A minibinder against an archaeal ArsR family regulator

Let's begin with the starting design, a 91-residue minibinder that sat with its second helix laid against its target, an ArsR family transcriptional regulator from a Thermoproteota archaeon.

The target sequence: MKRWVRALFERLESEGFTHEVLVDDVVDELMALGFAYSTARQKLRELVARGLLERVDRKGKVLKIKRREIER

The starting binder: MVSNLSKKSAKALIKILEKEIKKLKKQIRKVAKKGGMEVTFIETPRGIVMYLEKIGPVSEETYIKNRIKALRLQRPYHRASRLAVEARKAA

Along that helix, Ile64 rested against the target's Asp57, Ile68 against Leu22 and Lys61, and Leu71 against Glu20, Leu22 and Val62. The binder's Arg67 formed a salt bridge with Glu20, while Arg75 lay over Phe17 and paired with Glu15, Asp25 and Glu29. Gln74, His78 and Arg82 hydrogen-bonded to the target's backbone at Gly16 or Ser14. From the binder's second strand, Tyr51 hydrogen-bonded to the target's His19.

Every structure, gain, loss and tie you'll hear about was computed rather than measured. Each step mutated the best design so far, which I'll call the current lead, and was compared with it.

We start with L71P/R82L. Following these mutations, the binder was predicted to hold the target less tightly. No reliable pose emerged, so we can only reason from the old contacts. Proline probably disturbed the helix where Leu71 had met the target's Leu22 and Val62, and leucine could not supply Arg82's side-chain hydrogen bond to Ser14.

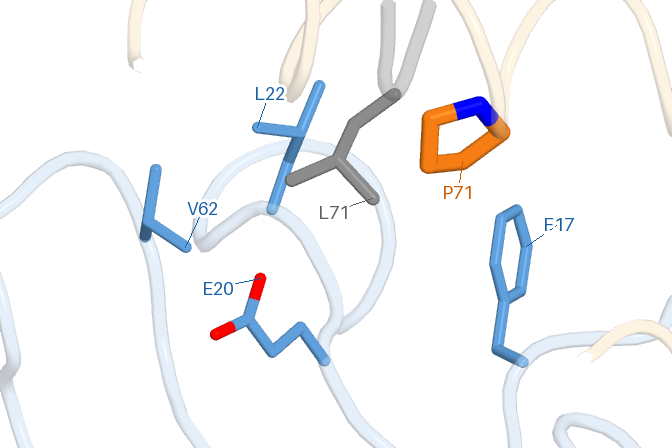
L71P beside the target's Phe17, Glu20, Leu22 and Val62, with the old side chain gray, the new one orange and target residues blue. In every panel, a dashed line is a polar contact in that particular model; only those that persist from model to model count as bonds in the text.

R46K/L71I left the design an equally good binder, by prediction, and the lead stayed. Ile71 kept the target's Leu22 and Val62 and traded Glu20 for Phe17, so this greasy patch apparently accepted either aliphatic shape. In a binder loop, Lys46 made a salt bridge to the target's Glu13, which arginine had only grazed.

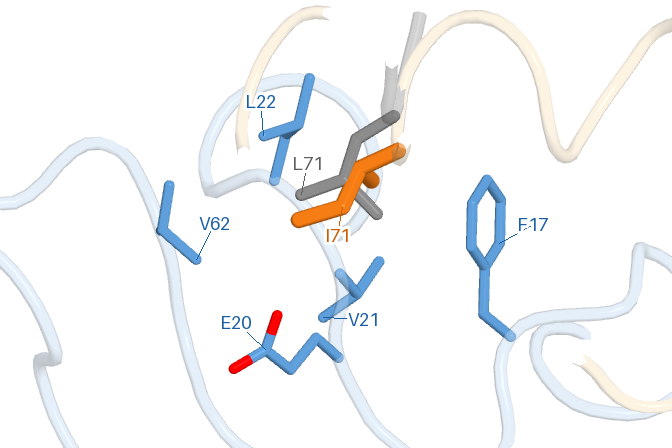
L71I with the target's Phe17, Glu20, Leu22 and Val62.

With R46P/L71E in place, computed binding was weaker than for the current lead. The pose was uncertain, but glutamate would have put a charge against the target's hydrophobic Leu22 and Val62, close to the like-charged Glu20. Proline may also have distorted the binder's loop.

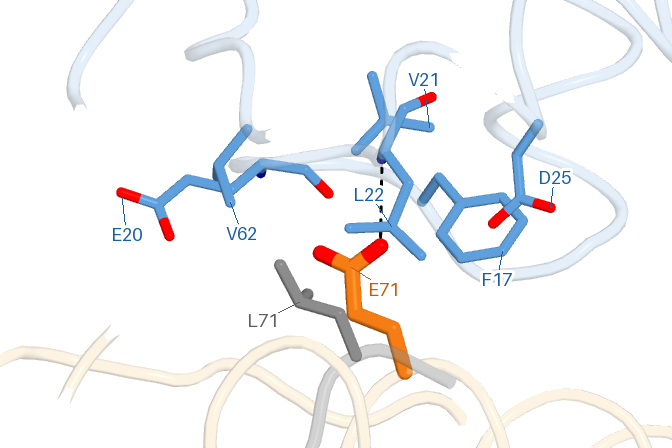
L71E among the target's Glu20, Leu22, Asp25 and Val62.

In the presence of V49F/R72N/R75K, predicted binding appeared diminished, and the binder could not be placed with confidence. Val49 and Arg72 had been marginal contacts, whereas Arg75 had engaged the target's Glu15, Asp25 and Glu29. Lysine keeps the charge but lacks arginine's broad hydrogen-bonding head, which made it a suspect, though not an isolated one.

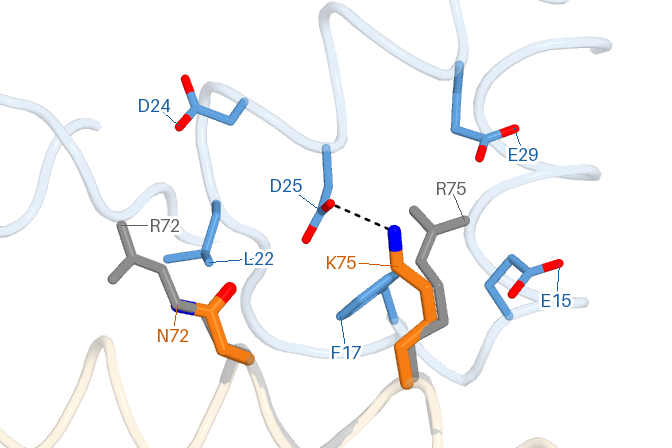
R75K and R72N near the target's Glu15, Phe17, Leu22, Asp25 and Glu29.

Then came Y51L/I68M/H78R, with a predicted loss in affinity. Leucine gave up the hydroxyl and ring that Tyr51 had offered the target's His19, methionine put a more flexible chain by Leu22, and arginine brought a long, charged one to Gly16. Without a dependable pose, I can't divide the blame.

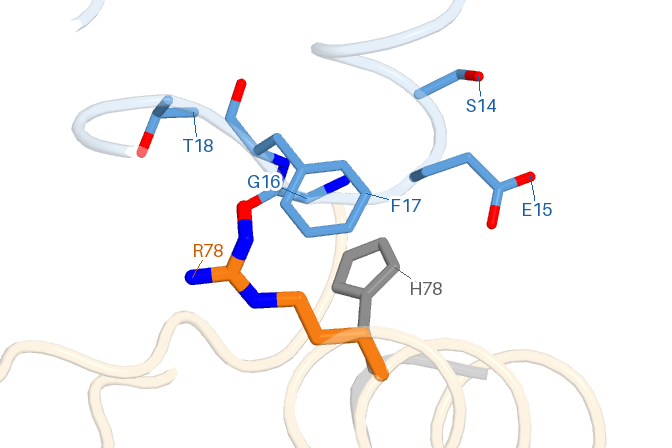
H78R beside the target's Ser14, Glu15, Gly16 and Phe17.

The computed outcome for Y51R/H78R, against the current lead, was a loss, again without a settled pose. You might expect Arg78 to welcome the target's nearby Glu15, but both variants carrying it fell behind. Both also removed Tyr51 from the target's His19, so either position could have been responsible.

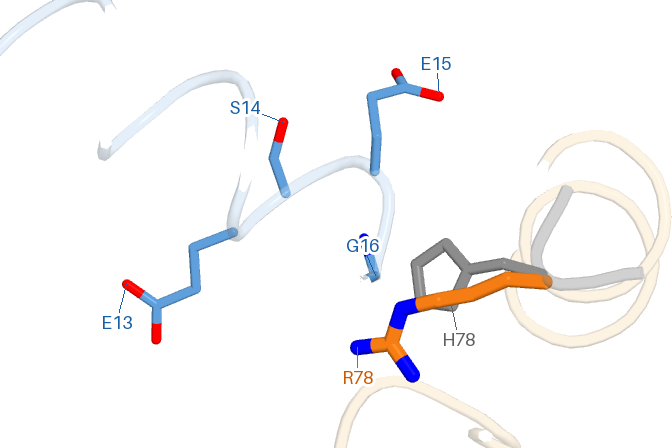
H78R with the target's Glu13, Ser14, Glu15 and Gly16.

Following Q74F/H78L, the binder was expected to bind less tightly. Gln74 and His78 had hydrogen-bonded to the target's backbone at Gly16 and Ser14, which neither new side chain could do. No trustworthy pose was found, and this step alone could not say which mutation mattered.

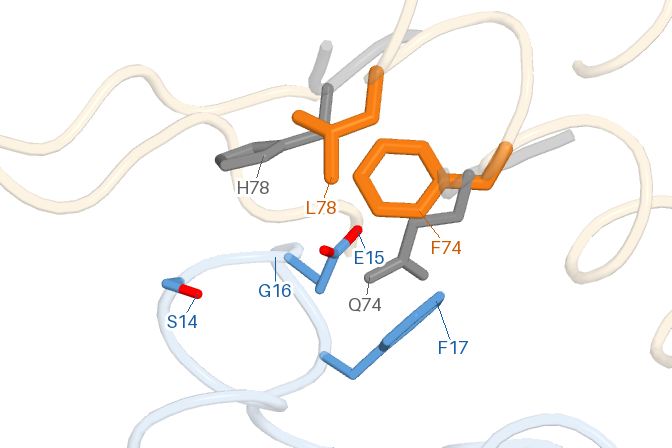
H78L and Q74F by the target's Ser14, Glu15, Gly16 and Phe17.

E61D/I64E left the design a much stronger binder in the predictions, and it became the current lead. The binder's Glu61 had made no steady contact, and Ile64 had leaned on the target's Asp57. Now Asp61 and Glu64 both formed salt bridges with the target's Arg58, suggesting that this loop rewarded negative charge. Elsewhere, the binder's Arg46 reached the target's Glu71, Gln74 moved its backbone hydrogen bond from Gly16 to Glu20, and His78 took up Gly16.

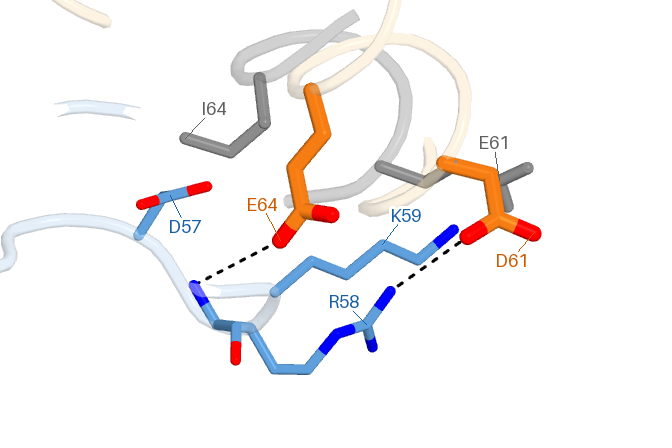
I64E and E61D with the target's Asp57, Arg58 and Lys59.

With M50S/I68W in place, modelled binding was weaker than for that new lead. Trp68 still touched the target's Lys61 but lost Leu22, perhaps because its ring was too bulky to settle where isoleucine had. Position 50 was peripheral before and after. Small contacts appeared elsewhere, but Arg46 lost its salt bridges to the target's Glu13 and Glu71.

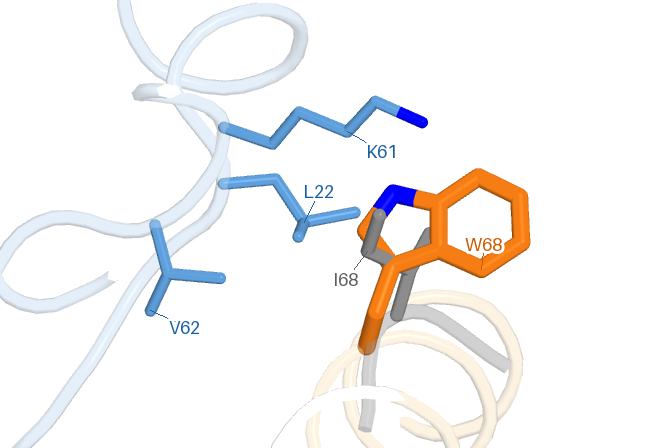
I68W beside the target's Leu22, Lys61 and Val62.

In the presence of E60D/Q74M, predicted binding appeared greatly diminished, with no convincing pose. Glu60 had lain against the target's Arg58, and aspartate has less reach. Methionine might still have covered the target's Phe17, but could not replace Gln74's hydrogen bond to the Glu20 backbone.

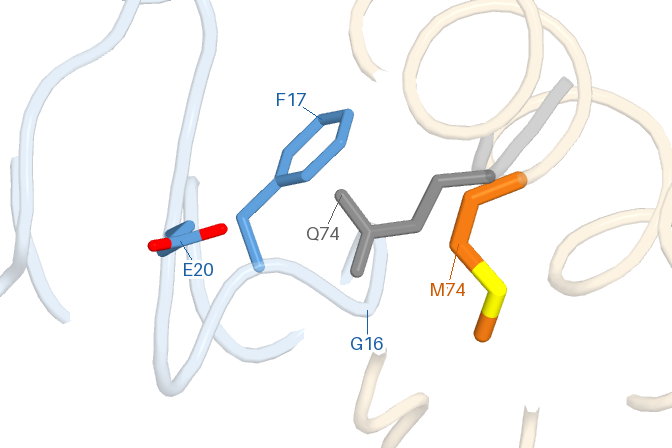
Q74M with the target's Gly16, Phe17 and Glu20.

Next was R46D/Y51T/L52K, with a large predicted loss in affinity. The pose was unresolved, but aspartate would have faced the target's Glu13 and Glu71 with their own charge, where Arg46 had made salt bridges. Threonine also removed the ring that had rested on the target's His19. Leu52 had no steady contact to lose.

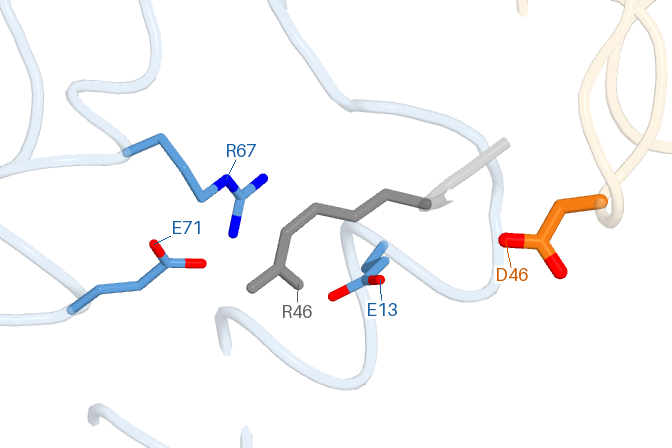
R46D, laid onto the earlier design's pose, with the target's Glu13, Arg67 and Glu71.

For R67E/R79P, the computed outcome relative to the current lead was a large loss. The binder's Arg67 and Arg79 had paired with the target's Glu20 and Glu15. One mutation reversed a charge and the other put proline in the contact helix, so either might explain why no firm pose remained.

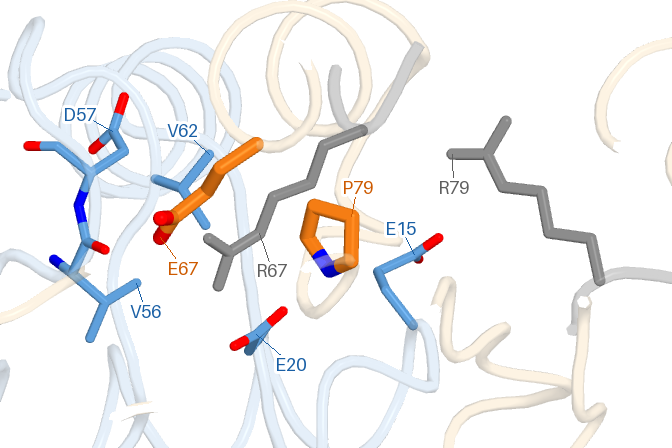
R67E and R79P, laid onto the earlier design's pose, with the target's Glu15, Glu20 and Val56.

Following Q74N/R82D, the binder was predicted to bind far less tightly, and its placement was unclear. Asparagine keeps glutamine's amide but may have been too short to reach the target's Glu20 backbone. Aspartate could not donate Arg82's hydrogen bond to Ser14, and it brought negative charge to an already acidic stretch of the target.

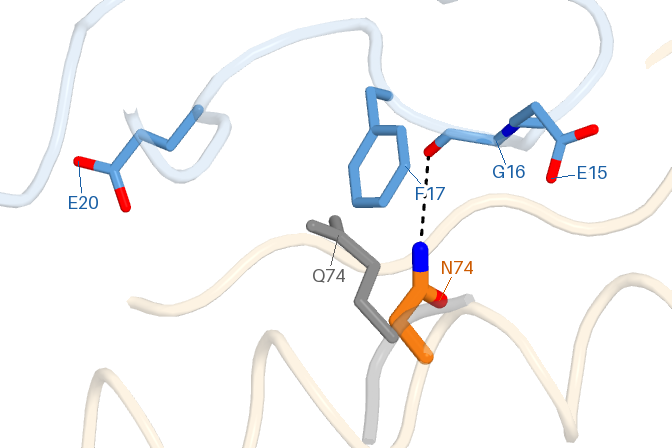
Q74N near the target's Glu15, Gly16, Phe17 and Glu20.

M37I/H78L left the design a much stronger predicted binder, and it took over as the current lead. Leu78 gave up histidine's hydrogen bond and nestled against the target's Gly16 and Phe17, while the binder's Ile48 gained a backbone hydrogen bond to Thr18. Position 37 made no steady contact either way, so nonpolar packing at 78 is the likelier explanation, though it wasn't isolated. Remember that H78L had lost alongside Q74F. That points toward Phe74 as the earlier trouble, although the lead had changed in between.

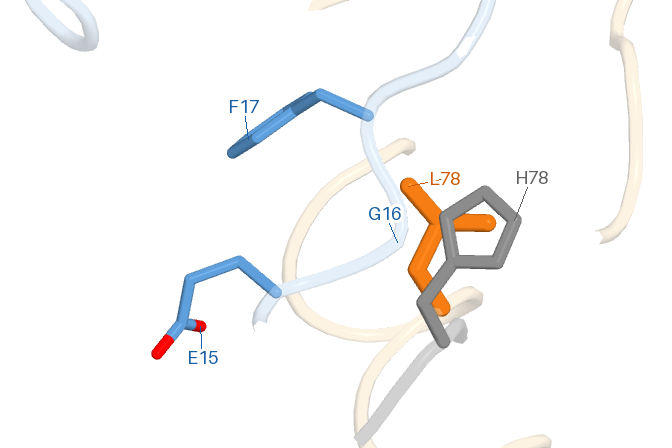
H78L with the target's Glu15, Gly16 and Phe17.

With R67K/L78A in place, computed binding was weaker than for the current lead. Lys67 kept the salt bridge to the target's Glu20 but lost arginine's hydrogen bond to the Val56 backbone. Ala78 only brushed Glu15 and Gly16 and no longer reached Phe17. Both replacements seemed to fill their sites less completely.

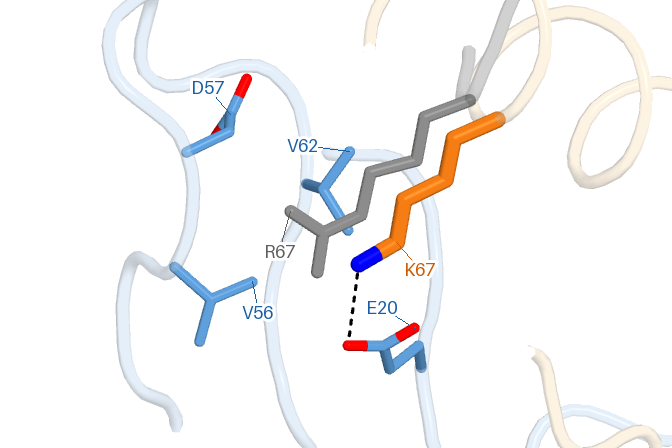
R67K with the target's Glu20, Val56, Asp57 and Val62.

In the presence of S9D/E64I/A90L, modelled binding appeared sharply diminished. Positions 9 and 90 stayed clear of the target. The restored Ile64 returned to the target's Asp57, giving up glutamate's packing and backbone hydrogen bond at Arg58. The binder's Glu60 also lost Arg58, and Ile48 lost Thr18. This supported the idea that Glu64 had contributed to the earlier gain.

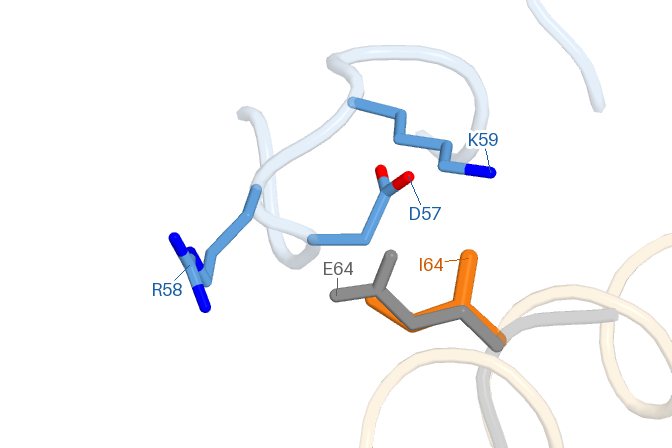
E64I beside the target's Asp57, Arg58 and Lys59.

Then came E60Q/L71F/R75K, with a large computed loss in affinity. Gln60 and Phe71 kept their predecessors' packing partners. Lys75, though, held only the target's Phe17 and lost the salt bridges to Asp25 and Glu29, and Arg82 let go of Ser14. The contacts pointed mainly to position 75, without clearing the other mutations.

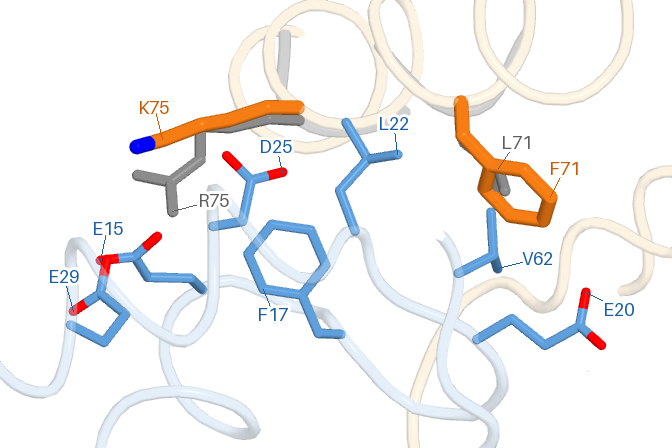
R75K and L71F among the target's Phe17, Leu22, Asp25, Glu29 and Val62.

The predicted outcome for R72N/R75K, compared with the current lead, was a large loss. Asn72 still touched the target's Leu22, as arginine had, while Lys75 again kept Phe17 and lost Asp25 and Glu29. Every variant carrying R75K had fallen behind, so I infer that this acidic cluster needed arginine's shape as well as its charge.

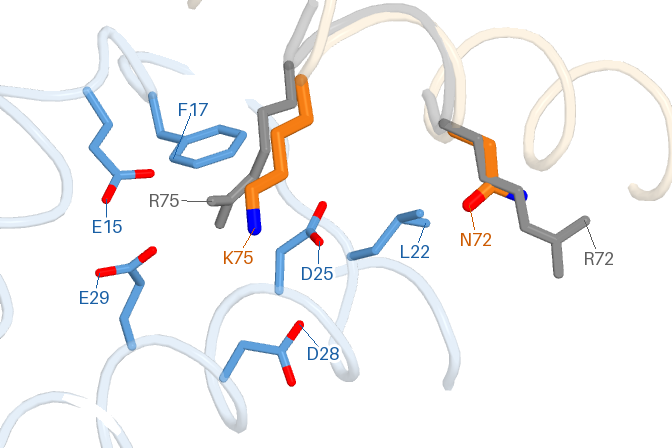
R75K and R72N with the target's Phe17, Leu22, Asp25 and Glu29.

Following V49A/L73I/V85A, the binder was expected to bind more tightly, and it became the current lead. Val49 had packed against the target's His19, whereas Ala49 only skimmed Thr18 and His19. Positions 73 and 85 had no steady target contact before or after. The contacts don't explain this gain.

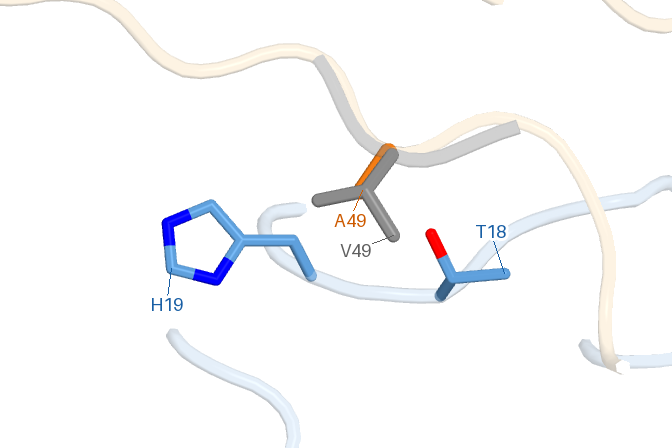
V49A beside the target's Thr18 and His19.

That design was the best overall, with a confidently modelled interface and predicted binding far better than the start's. It carried M37I/V49A/E61D/I64E/L73I/H78L/V85A.

Its sequence: MVSNLSKKSAKALIKILEKEIKKLKKQIRKVAKKGGIEVTFIETPRGIAMYLEKIGPVSEDTYEKNRIKALRIQRPYLRASRLAAEARKAA

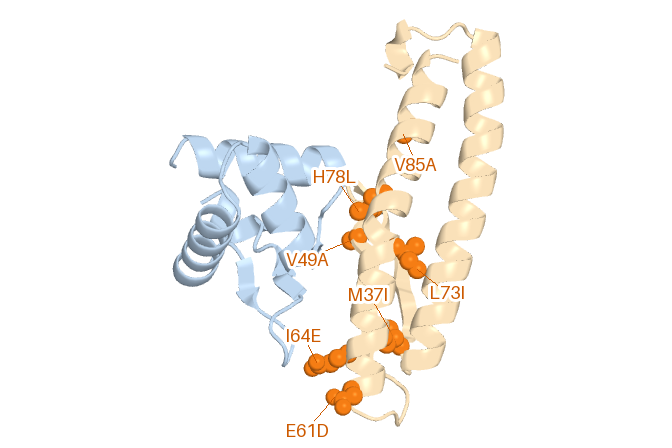
The whole final complex, with the target pale blue, the binder pale orange and side chains that differ from the start as orange spheres.

So what does this target want? Mutations came in groups, so these preferences are inferences. The predictions favored a nonpolar core along the binder's helix: leucine or isoleucine at 71 against the target's Leu22 and Val62, isoleucine at 68 by Lys61, and leucine at 78 over Gly16 and Phe17.

Around that core, they favored matched charges. That meant Asp61 and Glu64 facing the target's Arg58, arginine at 75 for Glu15, Asp25 and Glu29, arginine at 67 for Glu20 and the Val56 backbone, and a positive residue at 46 by Glu13. They also favored keeping Gln74 and Arg82 for hydrogen bonds to the target's backbone, Tyr51 against His19, and the backbone link from Ile48 to Thr18.

The predictions went against variants with proline in the contact helix, acids at 46, 67, 71 or 82, a bulky ring at 68, or arginine or alanine at 78. They even went against variants with gentle-looking swaps, lysine at 67 or 75 and asparagine at 74, where reach and hydrogen-bonding geometry seemed to matter as much as charge or polarity.